Engineer: The target is a nucleotidyltransferase family protein from Ferroplasma sp. Type II.

Target sequence: MQEQVNSLGTDPVSRERKVLGLLDEWPWELGGVLIGGYAIAAYGVPRYSNDVDIVIPNGALGKLEDFINAQNLELENSSIPNPQNYEGKVLRYRTEEITLDVLVGYVRDREARVDIPEPRISMDHRNLRLITLTGGTKNKIPIASPEAIWALKLQSGRDQDIIDLF

Starting binder: MSRRERKRRQIRELREAARRYLSLLERLAEAEEAVEASDDEDVRELLEDLREEEEAAREELRRLLEEFRQ

In silico complex, binder last:
């Protein structure tokens, strides 16, 4: 009985390895940039995270759906009327181990009440960095600049959470 | 001033700098759309001014982050 409960738990190291494999295979030529916890980790702050956050251009979702489905990532809410026309929204996909949040067209900062369009986060706006994630990826991953990533974190985090990260 | 009070002041400065930077990113996107929609010299000048402001705001945020680490 105790072993069955333990066998249902997810190993954070195994989850991280699967995330890094997903990022390595992601078709970045369709556009997009990594943000959130794994982007922070790429700049040398270690963390175990359930969530992968990728912002993509408007119109890219339809081209990405075949890839996402091939990864066995299931849309948590299937009420989206037309993925080809879905803009400005967050779509959450899941496996048993990881959650993928796809932000379409912009990143919304609720505290600052701004929507930051994807082109201002991507390489075309000089905020993009290409970084091989330590310990896991064979390819450079397009990652938002440190300034963009930390600015978003500062708007959403509690004071103590910010202090603890440094 | 205590270390705790200093860190809280630094966090407020960081958040203000972050808000300015993020707001400029949004305004730049709007200005770029306006330039594409119109061949207006005033709009182009605004875009260039916003680019300079964005660069300065990014550098200020970088500086504050570096100080916070120390």
């Amino acid at each position: 009985m105790q072993e069955q409960v333990n066998s249902l738990g997810t190993d954070p190291v195994s989850r991280e390895r699967k995330v890094l494999g997903l990022l390595d295979e992601w078709p970045w030529e369709l556009g997009g940039v990594l943000i959130g916890g794994y982007a922070i980790a790429a700049y040398g702050v270690p963390r175990y995270s359930n969530d992968v956050d990728i912002v993509i251009p408007n119109g890219a979702l339809g081209k990405l759906e075949d890839f996402i489905n091939a990864q066995n990532l299931e849309l948590e809410n299937s009420s989206i009327p037309n993925p080809q026309n879905y803009e400005g929204k967050v779509l959450r996909y899941r496996t048993e181990e990881i959650t993928l949040d796809v932000l379409v067209g912009y990143v919304r900062d609720r505290e600052a009440r701004v929507d930051i369009p994807e082109p201002r986060i991507s390489m075309d706006h000089r905020n993009l960095r290409l970084i091989t994630l330590t310990g896991g990826t064979k390819n450079k991953i397009p990652i938002a600049s440190p300034e963009a990533i930390w600015a978003l974190k500062l708007q959403s985090g509690r004071d103590q959470d910010i202090i603890d990260l440094f | 001033m205590s270390r705790r009070e200093r860190k809280r002041r630094q966090i407020r400065e960081l958040r203000e700098a972050a808000r300015r930077y993020l707001s400029l990113l949004e305004r730049l996107a709007e200005a770029e759309e306006a330039v594409e929609a119109s061949d207006d010299e005033d709009v182009r000048e605004l875009l260039e001014d916003l680019r300079e402001e964005e660069e300065a705001a990014r550098e200020e945020l970088r500086r504050l982050l570096e100080e916070f680490r120390q």

Analyst: All structures and binding effects here are computed predictions, not laboratory measurements.

Engineer: Do the binder swaps R19Y, L25A and E54L together leave predicted binding intact?

Analyst: No, they impair it severely, and no reliable complex emerges. In the starting binder's first helix, R19 hydrogen-bonds to the backbone of target E111, and L25 rests against target I116. Losing either contact could matter, but the swaps' effects can't be separated.

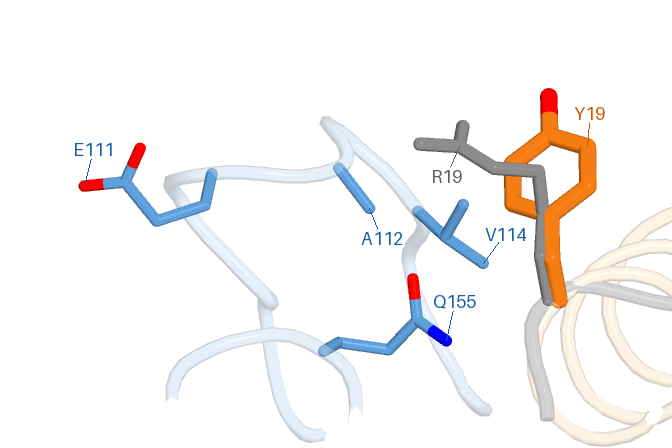
R19Y near target E111, A112 and Q155, with the old side chain gray, the new one orange and target residues blue. Throughout, dashed lines are the polar contacts of just the one model drawn; a bond that most other predictions lack is treated as absent in the text.

Engineer: Is E54I alone predicted to be better, worse or the same as the running best?

Analyst: Much worse, again without a dependable pose. E54, in the second helix, has no steady target contact, so contacts don't explain this. Both variants so far put a hydrophobic residue there, which may be unfavorable.

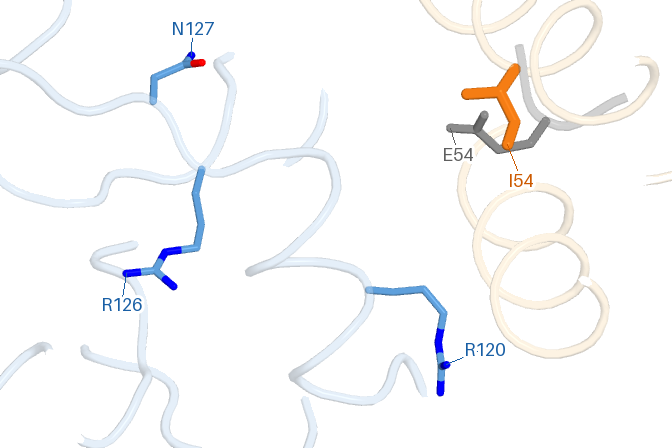
E54I with target R120, R126 and N127.

Engineer: What is the expected affinity change for Y21P, L22Y, L25V and F68G?

Analyst: A large decrease, with the binder's placement uncertain. L22 normally nestles against target I116, A151 and L152, and F68 covers target I162, I163 and F166. Tyrosine may crowd the first patch, glycine leaves nothing to cover the second, and proline could bend the helix.

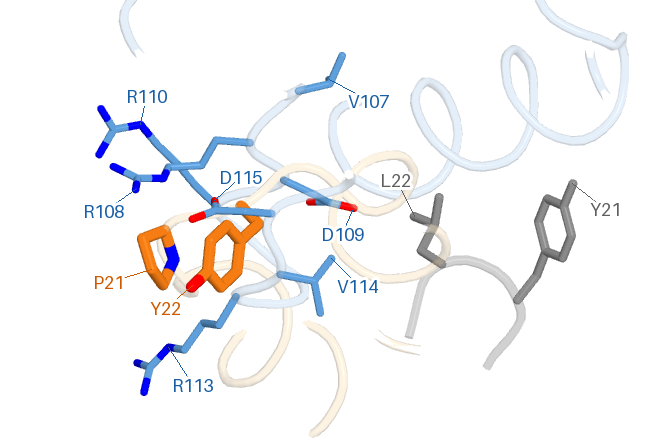
L22Y and Y21P laid onto the earlier design's pose, with target V107, R110 and V114.

Engineer: Does modelled binding survive S23F, L28V and R62F?

Analyst: It weakens. F23 and V28 make fuller contact with target V114 and R120, respectively. F62 still lies against target E147 but cannot form arginine's salt bridge, and binder R15 loses a hydrogen bond to target Q155. Those losses may outweigh the added packing, so the starting design remains the running best.

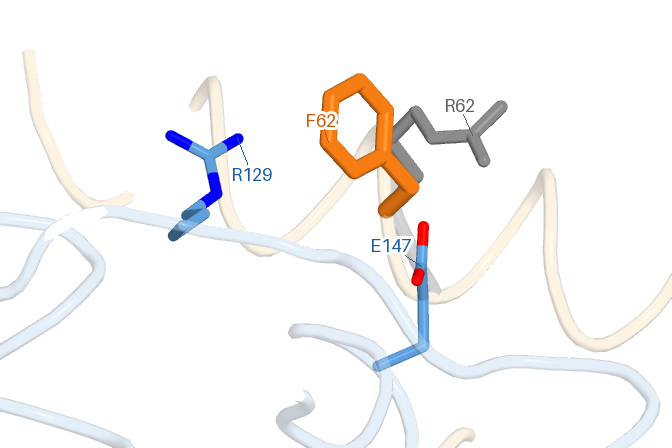
R62F with target R129 and E147.

Engineer: How does E26Q compare with the running best?

Analyst: It is predicted to be much better and becomes the running best. Like glutamate, glutamine lies against target V114 and hydrogen-bonds to the backbone of target D115. The likely benefit is removing a negative charge beside that aspartate. Binder R15 loses its bond to target Q155 here too, so that bond seems dispensable.

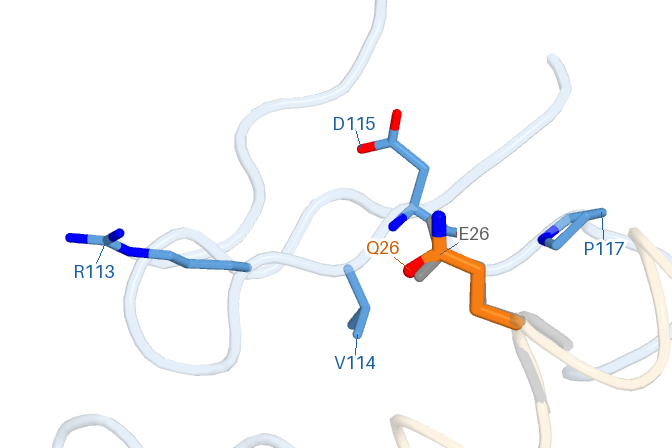
E26Q with target V114, D115 and P117.

Engineer: What affinity change is expected from L25W, R62Y and R69A?

Analyst: A steep drop, with no trustworthy pose. Tryptophan may be too bulky where L25 meets target I116 and R120. The other swaps remove R62's salt bridge to target E147 and the side chain with which R69 reaches target F166 and the backbone of Y43.

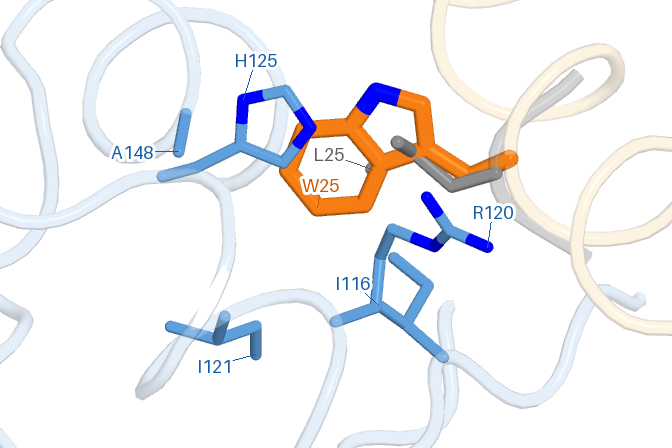
L25W with target I116, R120 and A148.

Engineer: Does R4Q leave predicted binding intact?

Analyst: Yes, essentially untouched. Near the binder's N terminus, R4 only grazes target Q160, and glutamine brushes target Q160 and I163. The charge seems to matter little at this edge. The running best keeps R4.

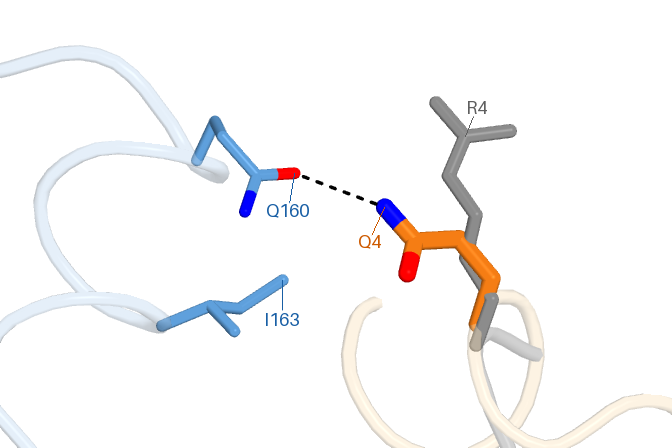
R4Q with target Q160 and I163.

Engineer: Is the variant with I11L, L14E and E32K better, worse or the same?

Analyst: Far worse in the prediction, which finds no convincing complex. I11 sits against target D159, I162 and I163, and L14 against target L154. Glutamate at 14 would put charge on a hydrophobic contact, while E32K turns a salt-bridge partner of target R120 into a like charge. Either could hurt.

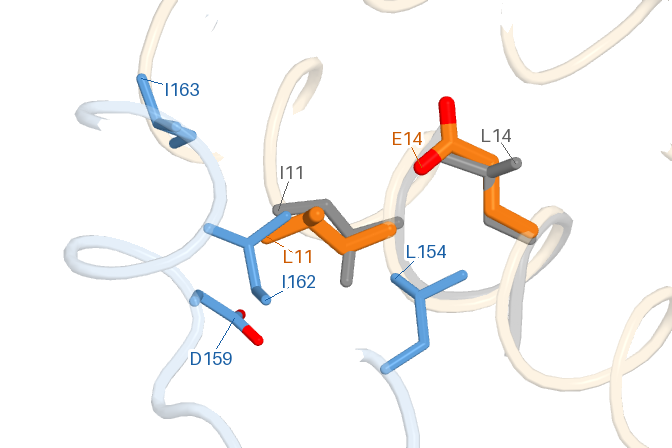
I11L and L14E laid onto the earlier design's pose, with target L154, D159, I162 and I163.

Engineer: What is the expected affinity change with Q26F, R62F and R69Q?

Analyst: A large decrease, and the pose is unresolved. Phenylalanine's side chain cannot hydrogen-bond to the backbone of target D115 or form a salt bridge with target E147. Glutamine also shortens residue 69's reach toward target F166. No single cause is isolated.

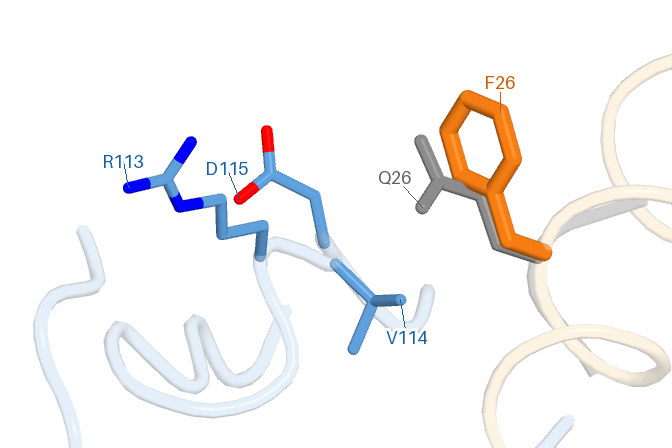
Q26F laid onto the earlier design's pose, with target R113, V114 and D115.

Engineer: Does predicted binding hold up with R15K, L22N and R62K?

Analyst: No, it falls sharply, leaving no reliable pose. R15 forms a salt bridge with target D159 and hydrogen-bonds to the backbone of target L154 and G157. Lysine keeps the charge but lacks arginine's spread of hydrogen-bond donors. Asparagine also puts a polar group in L22's largely hydrophobic site.

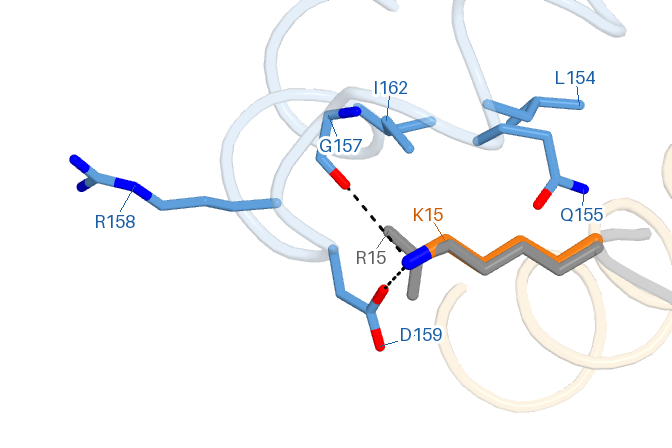
R15K with target L154, G157 and D159.

Engineer: Where do E16P, R19K and A29G stand against the running best?

Analyst: They are predicted to be better, and all carry forward. Residue 16 has no steady target contact before or after, K19 keeps the contact with target A112, and G29 has only a glancing contact with target P117, where alanine packed. The contacts don't explain the gain, especially as proline and glycine usually destabilize helices.

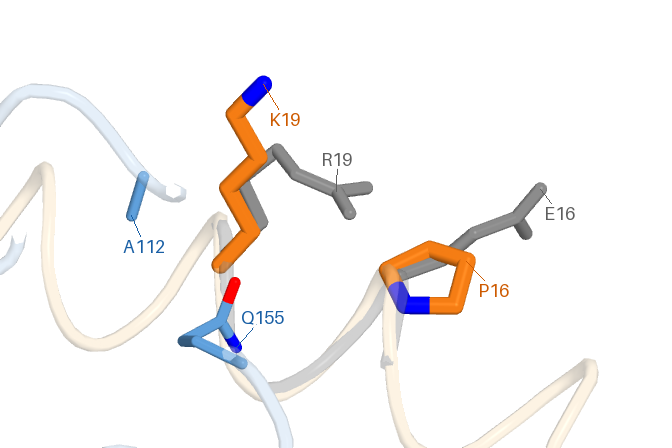
R19K and E16P with target A112 and Q155.

Engineer: What affinity change is expected for Y21F, L25E, A37E and S38D?

Analyst: An increase, making this the running best. F21 keeps tyrosine's contact with target E147 and adds target A151. E25 still lies against target I116 and forms a salt bridge with target R120, as binder E54 now does. Residues 37 and 38 make no lasting target contact. Charge pairing around R120 plausibly helps, though no swap is tested alone.

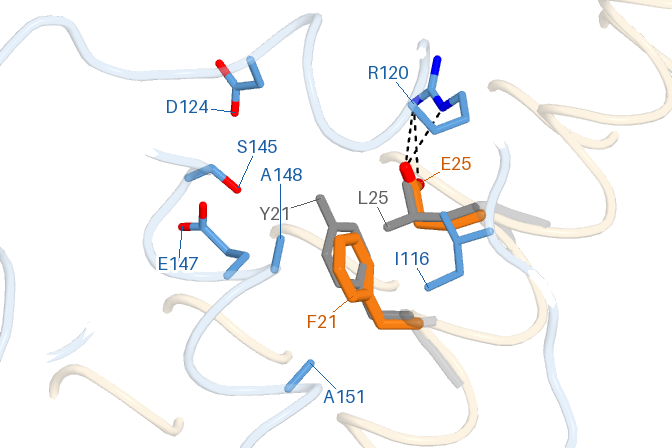
L25E and Y21F with target I116, R120, E147 and A151.

Engineer: Do K7R, F21H, E25G and L28K preserve modelled binding?

Analyst: No, they badly impair it, and the binder has no clear placement. Glycine removes E25's salt bridge, K28 brings positive charge toward target R120, and histidine makes the contact with target A151 more polar. These could all contribute, as could altering K7, which rests on target I163.

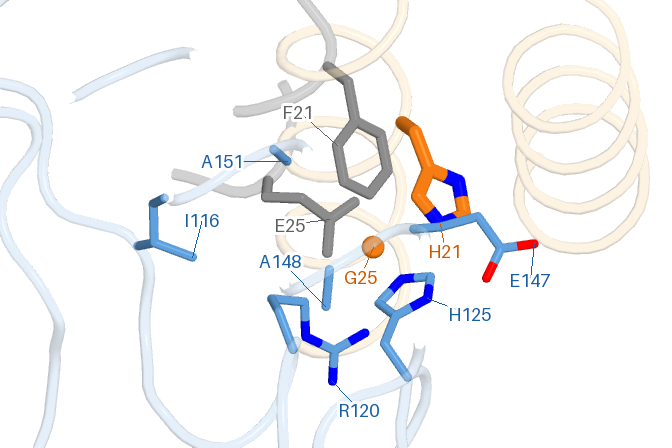
F21H and E25G with target I116, R120, E147 and A151.

Engineer: Is the K19R, G29L, E54Q and L65W variant predicted to be better, worse or the same?

Analyst: Much worse. R19 only skims target Q155, L29 packs against target P117, and W65 meets target W150 and F166, as leucine does. However, Q54 loses the salt bridge to target R120, and binder Q26 loses its hold on target D115. Those polar losses may explain the decline.

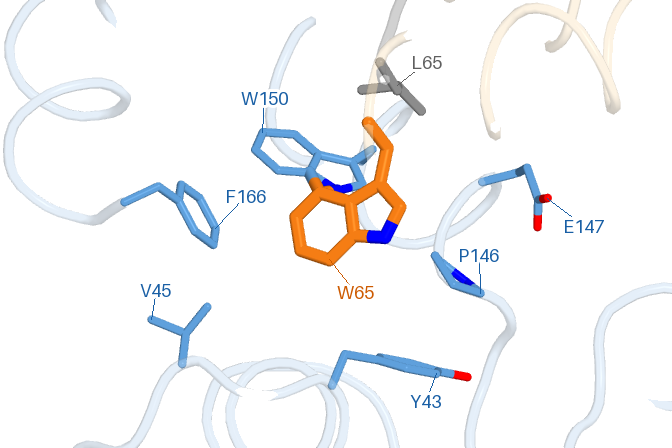
L65W with target W150, E147 and F166.

Engineer: What is the expected affinity change for A18V, L28M, E30D and R58M?

Analyst: A large decrease, without a credible pose. A18 fits against target A151 and L154, where branched valine may lack room. Methionine at 58 cannot make arginine's salt bridges to target D124 and E147. Residue 28's contact with target R120 and residue 30's faint one with target P117 may also suffer.

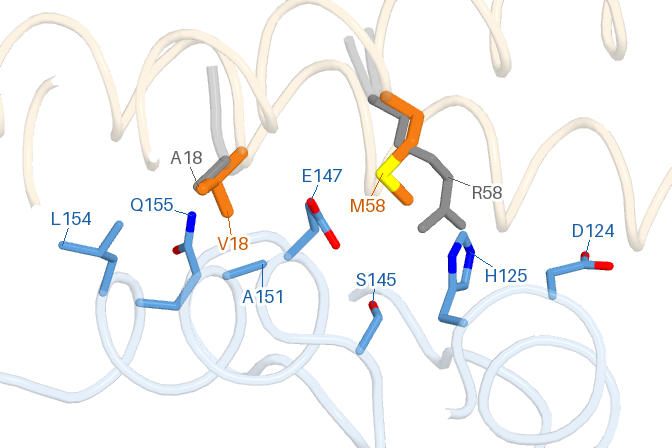
A18V and R58M with target D124, E147, A151 and L154.

Engineer: Do K19R, L61F, R62H and F68Y leave predicted binding intact?

Analyst: No, they impair it greatly, despite new contacts. R19 hydrogen-bonds to target Q155, and F61 extends to target W150, A151 and L154. Y68 bonds to the backbone of target I162 but gives up packing on I162 and I163. Both H62 and binder R58 lose their salt bridges to target E147, though histidine hydrogen-bonds to it. The additions apparently don't compensate.

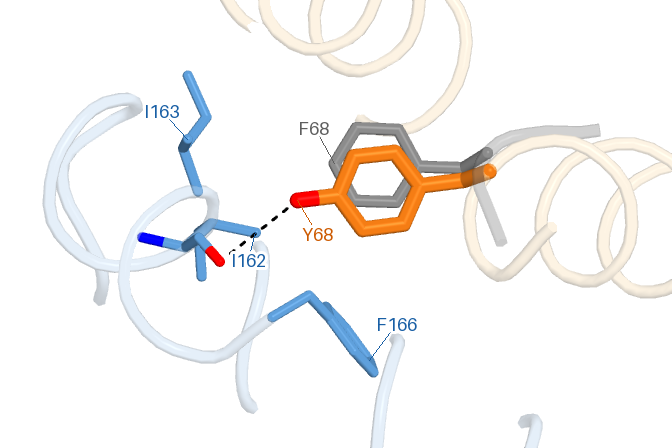
F68Y with target I162, I163 and F166.

Engineer: Which design is best overall?

Analyst: The one carrying E16P, R19K, Y21F, L25E, Q26 in place of E26, A29G, A37E and S38D. It has a confidently modelled interface and is predicted to bind far better than the start.

Final binder: MSRRERKRRQIRELRPAAKRFLSLEQRLGEAEEAVEEDDDEDVRELLEDLREEEEAAREELRRLLEEFRQ

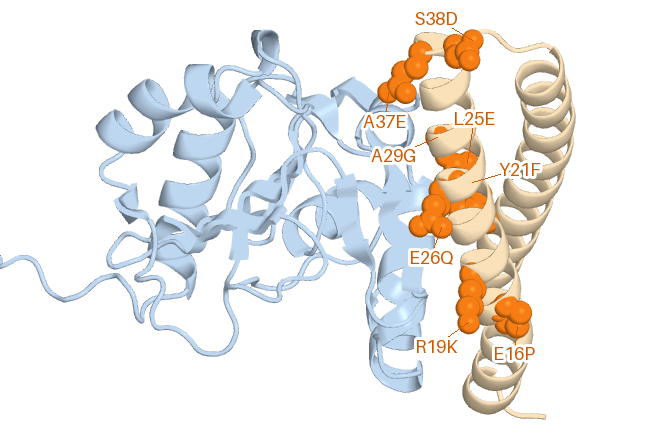
The final complex, with the target pale blue, the binder pale orange and side chains that differ from the start as orange spheres.

Engineer: What does this target want from a binder?

Analyst: The predictions favor a hydrophobic strip bordered by matched polar groups. Binder I11, L14, A18, F21 and L22 cover the target from I163 through L154 and A151 to I116, while L65 and F68 cover target W150 and F166. Around them, the favored residues are arginine at 15 for target D159, arginines at 58 and 62 for target E147, and glutamates at 25, 32 and 54 for target R120. Neutral glutamine at 26, beside target D115, is the clearest single gain.

The predictions argue against isoleucine at 54. More tentatively, since these swaps come in groups, they disfavor polar residues at 14 and 22, extra bulk at 18, positive charge at 28 and 32, and trading salt bridges for larger aromatic side chains.